Designing a minibinder against the putative nucleotidase BC_3386

The target was the putative nucleotidase BC_3386, or possibly one domain of it, with this sequence: MKFGFDIDDTLIDLRQHAFHLYNKKLNKKVGLDVFHSLKTIEIHEAFGMTSEEGSHMWNSLLDEIYYTSCSPFPYAVETLQELEKQGHEIYYITARPKEHGEQTKKWLIEKGFPVHEDRFFYGMKDEEKIHFIQEIKLNYFFDDKPAVLETLIGKPINVYAKTTSYNQHLNIPRITSWTELGDIIKKEM

The starting design was a helical minibinder of 64 residues: MSDSLSNFEFFARAYRSAGGVDPESERRLAELREALRTEEGRSAAFEELFRLIREARREAARRQ

Modelled complex:
Amino acid sequence: MKFGFDIDDTLIDLRQHAFHLYNKKLNKKVGLDVFHSLKTIEIHEAFGMTSEEGSHMWNSLLDEIYYTSCSPFPYAVETLQELEKQGHEIYYITARPKEHGEQTKKWLIEKGFPVHEDRFFYGMKDEEKIHFIQEIKLNYFFDDKPAVLETLIGKPINVYAKTTSYNQHLNIPRITSWTELGDIIKKEM
Amino acid sequence: MSDSLSNFEFFARAYRSAGGVDPESERRLAELREALRTEEGRSAAFEELFRLIREARREAARRQ
């Protein structure tokens, strides 16, 4: 089987890492309850920022957000390693900007993710992901973003939303913990 | 390095596999590849390449 994964906020806990960085840089103590209540991907509203201020801060911190102590979600690495061990193909499809693609790949390898050069795609827009998904002929695809997931509704693919505060409105199958993947595969096979 | 050119070549291989292998197809691919030099050209080039792949696949299916 061919499995496709987004990276940010699907396999790695990027938004929560960025939220902690914002608290540190702004010398604030905004609670995780506020973070978990956000209905947008962007986190700046939790800090009372305008969209322009939030965009500026995100871009100014981007290297720190992407490449410091951000952690994979629990069991993400182990789950994908087990999939590969079972003979499944693992694909990564990320809209991270093209200038960050190679460093992202190296970072994932360093964290223990099973990465093959021919199965790592980056630098596309969210609305372009469906073309990669269809051309690869993925059997499963996992993402957190409604804009991506909505393009896949009704298509012949097993699409799953990685549970987040901003995708609760979607009426599609979900994965909340990576420990659930084994049961998902058994039911579909 | 997977950039716009690498992503383009991924889909160009798909187009060739669907039957887009004649000299006119290669000429069209060369034109689209050149358009990648600007962001506006990039977006248009990918949209046209996706259209060509769908068209080639429909034509291949009719021949089956």

The site combined a target strand carrying Phe121 and Tyr122, a loop from Gly123 to Lys125, and a helix presenting Glu128, His131, Phe132, Glu135 and Ile136. All structures and outcomes here were predicted by computation, and real binding may differ.

Initially, binder helix 1 laid Asn7, Phe10, Phe11 and Ala14 against the site. From helix 3, Phe50 rested on target His131, while Arg42 and Arg57 formed salt bridges with target Glu128 and Glu135, respectively. Each variant carried replacements in the binder and was compared with its parent, the best design so far, called the incumbent.

1. The replacement p.Arg42Lys was inferior by the score. Arg42 had paired with target Glu128 while lying near the like-charged Lys125. Lysine kept the positive charge, but the variant could not be placed reliably, suggesting that charge alone was insufficient in this background.

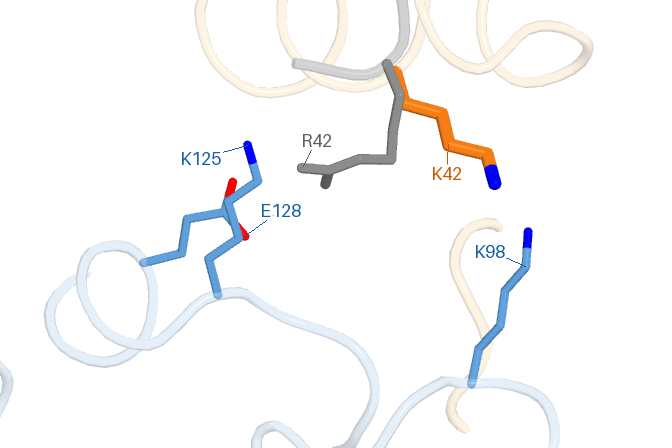
The replacement p.Arg42Lys is shown with target Lys98, Lys125 and Glu128, with the old side chain gray, the new one orange and target residues blue. The close-ups each come from a single predicted structure, whose polar contacts are dashed; some don't hold up in repeat predictions, and the text doesn't count them.

2. At the same position, p.Arg42Val also proved inferior. Valine removed the possible repulsion from target Lys125, but it could not form a salt bridge with Glu128 and generally suits helices less well. No dependable pose emerged to show whether either drawback mattered.

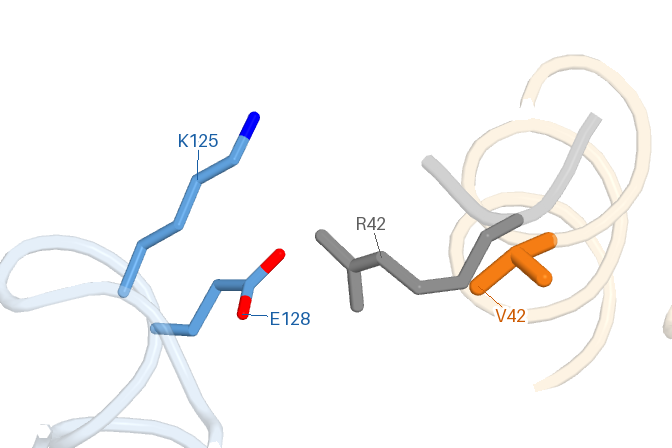
The replacement p.Arg42Val is shown with target Lys125 and Glu128.

3. In helix 1, p.Asn7Met scored as inferior to the incumbent. Asn7 had hydrogen-bonded to the backbone of target Tyr122 and leaned on Phe132. Methionine offered hydrophobic surface but no amide, so loss of that bond was a plausible cause, although the variant's placement was uncertain.

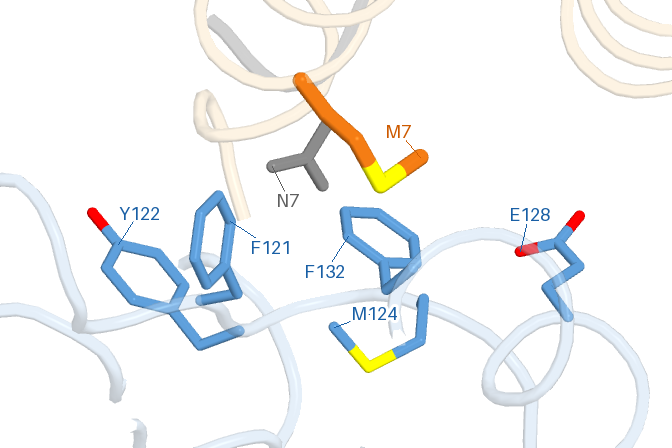
The p.Asn7Met variant is laid onto the earlier pose, beside target Phe121, Tyr122, Met124, Glu128 and Phe132.

4. The p.Asn7Arg variant was inferior too, and lacked a convincing pose. Arginine can donate hydrogen bonds, but its length and charge may have suited the backbone of target Tyr122 less well than asparagine's compact amide.

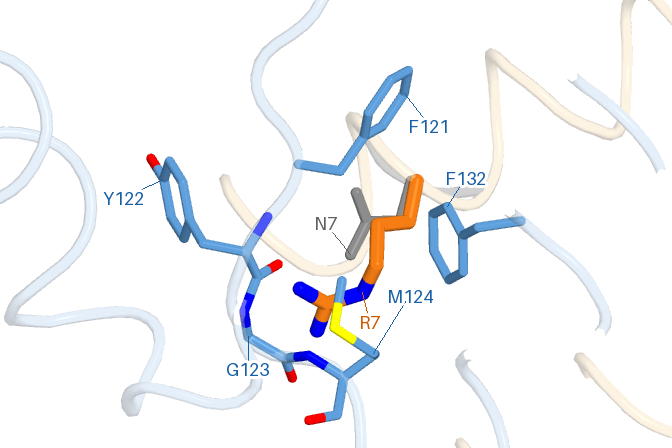
The p.Asn7Arg variant is laid onto the earlier pose, beside target Phe121, Tyr122, Gly123, Met124 and Phe132.

5. With p.Glu39Trp in helix 3, the design was inferior by the score. Glu39 had only grazed target Lys125, yet with tryptophan the binding arrangement became uncertain. Losing a complementary charge or adding a bulky ring could have been responsible.

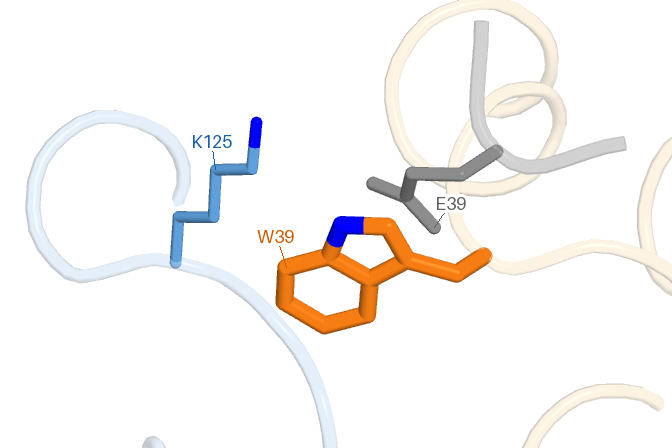
The replacement p.Glu39Trp is shown with target Lys125.

6. Further along helix 3, p.Arg54Gln left the score essentially unchanged and was not kept. Arg54 had brushed target His131, and glutamine found no consistent partner, so the arginine appeared dispensable.

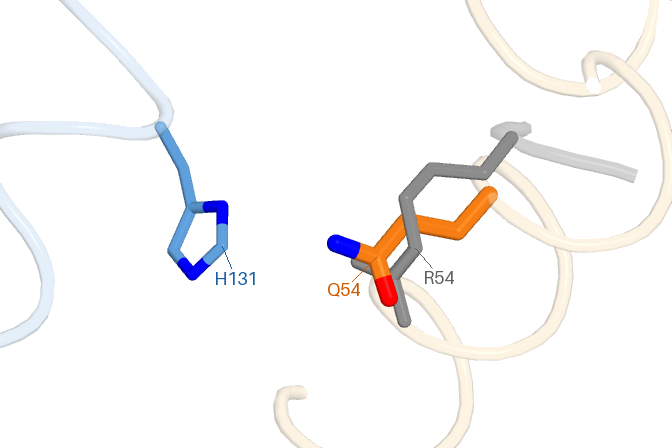
The replacement p.Arg54Gln is shown with target His131.

7. Combining p.Glu39Asp with p.Arg57Gln gave an inferior variant. The first shortened the acid near target Lys125, and the second removed the charge that had paired with target Glu135. The lost salt bridge was the likelier cause, but the pose was unreliable and neither replacement was tested alone.

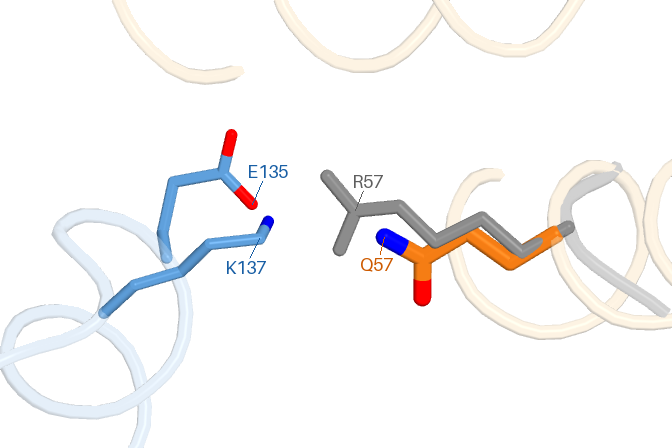
The replacement p.Arg57Gln is shown with target Glu135 and Lys137, with the variant laid onto the earlier pose.

8. Together, p.Phe46Tyr and p.Arg54Gln were superior by the score, and both entered the incumbent. Position 46, in helix 3, gained a hydroxyl but had no persistent target contact before or after, while position 54 lost its light touch on target His131. Since p.Arg54Gln alone had been neutral, the gain probably came from the tyrosine or the combination. The contacts did not explain it.

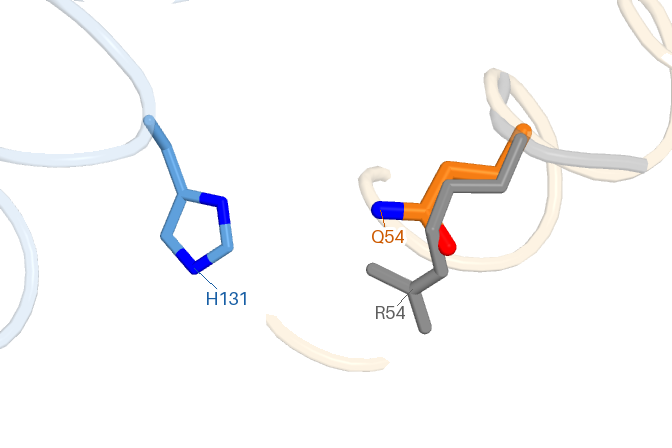
The replacement p.Arg54Gln is shown beside target His131.

9. The pair p.Ser4Asp and p.Arg28Gln scored about level with the incumbent and was not retained. In the binder's opening loop, Ser4 had skimmed target Glu117, whereas Asp4 formed a salt bridge with target Lys98. Position 28, in helix 2, had no stable target contact in either form. An exposed ion pair on a loop may have been worth little, or the two replacements may have offset each other.

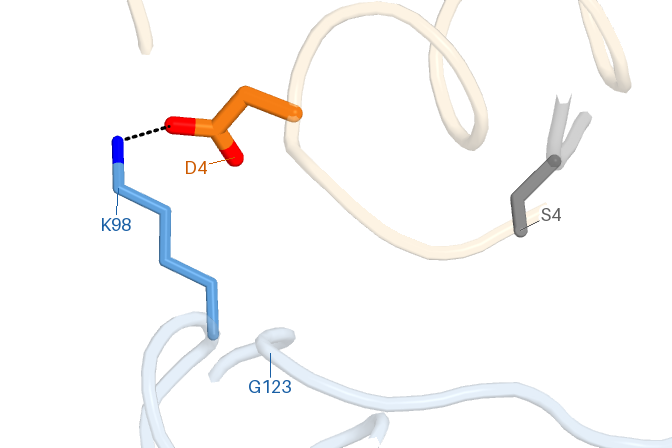
The replacement p.Ser4Asp is shown with target Lys98 and Gly123, with the old binder laid onto the new pose.

10. Back in helix 1, p.Tyr15Val was superior and was carried forward. Neither residue engaged the target consistently. Elsewhere, however, binder Ser43 settled against target Glu128 with hydrogen bonding that included a backbone bond, while binder Ala14 eased away from target Glu135. The smaller side chain may have acted indirectly, changing how the helices sat on the site.

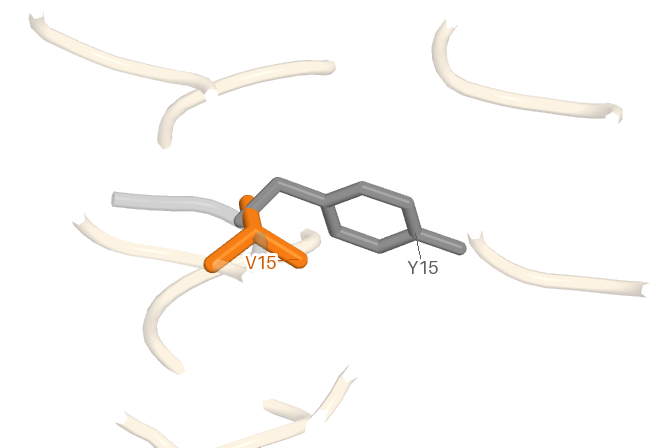
The replacement p.Tyr15Val is shown with no target residue close enough to draw.

11. The p.Gln54Tyr variant was far inferior by the score. Gln54 had lightly touched target Glu135, and tyrosine made no lasting contact. Binder Arg42 gained a hydrogen bond to the backbone of target Gly123, but binder Ser43 lost its bonds and packing with target Glu128. The large ring may have shifted helix 3 at the expense of those distant contacts.

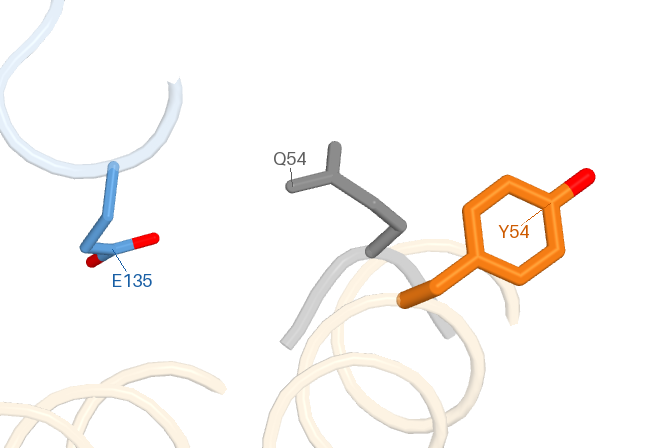
The replacement p.Gln54Tyr is shown with target Glu135.

12. Adding a hydroxyl in helix 1 through p.Phe10Tyr made the design markedly inferior. Phe10 had nestled against target Phe121, Glu135 and Ile136. This largely hydrophobic patch may have offered little in return for stripping water from a hydroxyl, though no trustworthy pose was available to check that idea.

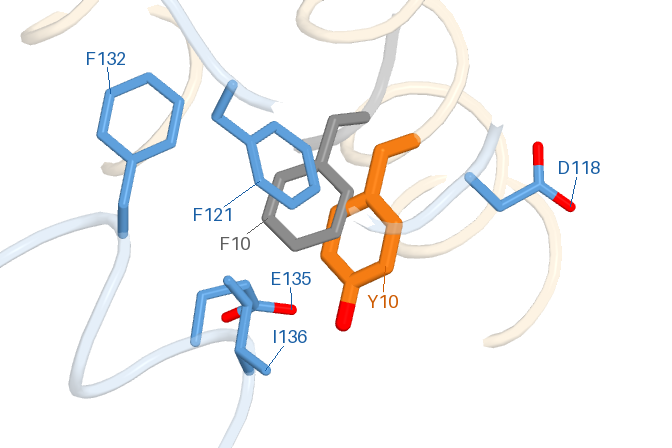
The replacement p.Phe10Tyr is shown with target Asp118, Phe121, Phe132, Glu135 and Ile136.

13. One helical turn along, p.Ala14Arg scored as superior and became part of the incumbent. Alanine had scarcely reached target Glu135, whereas arginine lay against it and formed a salt bridge. Binder Gln54 also gained a hydrogen bond to that glutamate. A long, positive side chain apparently supplied both the reach and the charge that this acid favored.

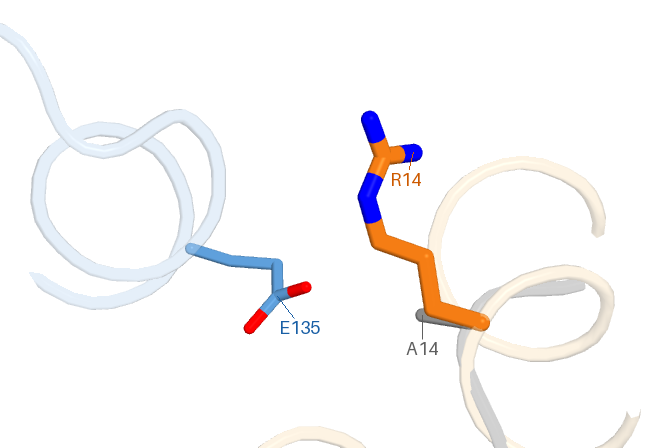
The replacement p.Ala14Arg is shown with target Glu135.

14. Repeated on the new incumbent, p.Phe10Tyr was again far inferior. Phenylalanine had contacted target Phe121, Phe132, Glu135 and Ile136, and tyrosine kept all of these except Phe132. Large penalties in both backgrounds suggested that the patch preferred a wholly nonpolar ring.

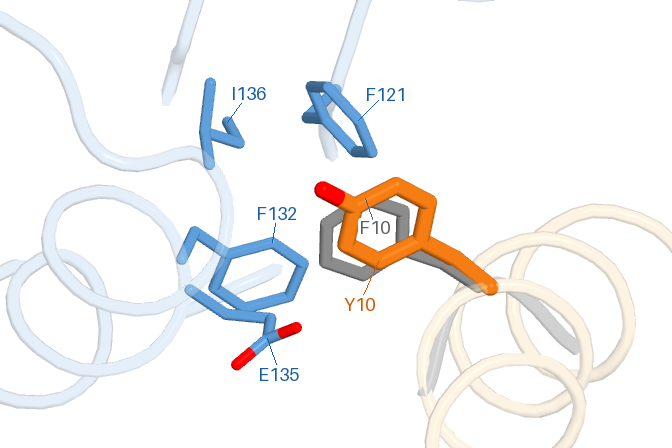
The replacement p.Phe10Tyr is shown with target Phe121, Phe132, Glu135 and Ile136.

15. Repeated on the same incumbent, p.Arg42Lys was superior by the score and was kept. Lysine preserved the salt bridge to target Glu128, packed against Lys125 and Glu128, and hydrogen-bonded to the backbone of Gly123. Binder Glu39 also gained a backbone hydrogen bond with target Lys125. This replacement had been inferior in the starting design, so the intervening changes had probably positioned helix 3 where lysine's smaller tip could fit beside the loop.

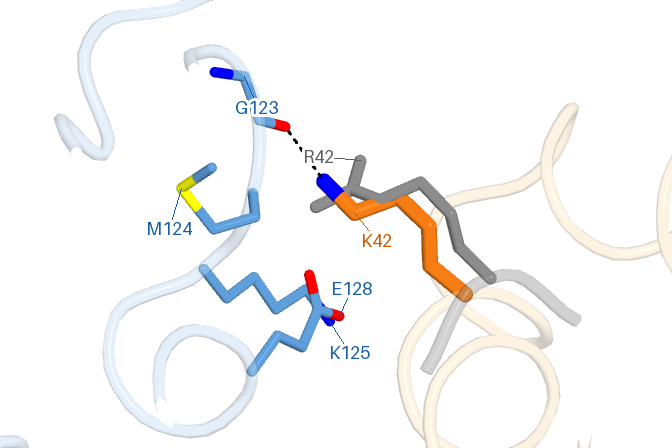
The replacement p.Arg42Lys is shown with target Gly123, Met124, Lys125 and Glu128.

That variant was the best overall, far superior to the start by the score and with a confidently predicted interface. It carried p.Ala14Arg, p.Tyr15Val, p.Arg42Lys, p.Phe46Tyr and p.Arg54Gln: MSDSLSNFEFFARRVRSAGGVDPESERRLAELREALRTEEGKSAAYEELFRLIQEARREAARRQ

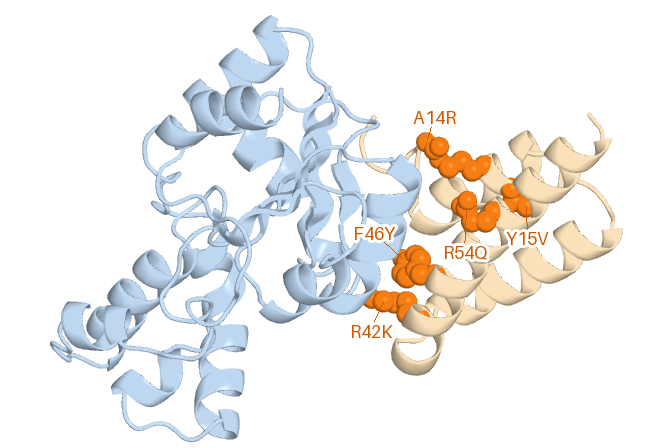
The whole final complex is shown with the target pale blue, the binder pale orange and side chains that differ from the start as orange spheres.

The predictions favored an aromatic center bordered by polar contacts. On binder helix 1, this meant phenylalanine at position 10 against target Phe121 and Ile136, Phe11 against target His131 and Phe132, and a short amide at position 7 for the backbone of target Tyr122. In the final model, binder Tyr46, Glu47, Phe50 and Ile53 extended the packing along the target helix.

Around that center, the favored design engaged both glutamates. Target Glu135 took positive partners in binder Arg14 and Arg57, plus the amide of Gln54. Target Glu128 took binder Lys42 and the small, polar Ser43, while the binder's acidic Glu39 paired with target Lys125 nearby. Away from direct contact, valine was preferred to tyrosine at binder position 15.

The predictions disfavored tyrosine at binder positions 10 and 54, methionine or arginine at 7, tryptophan at 39, valine at 42, and Asp39 combined with Gln57. Lysine at 42 was favored only after other positions had changed, so its value appeared to depend on the rest of the binder.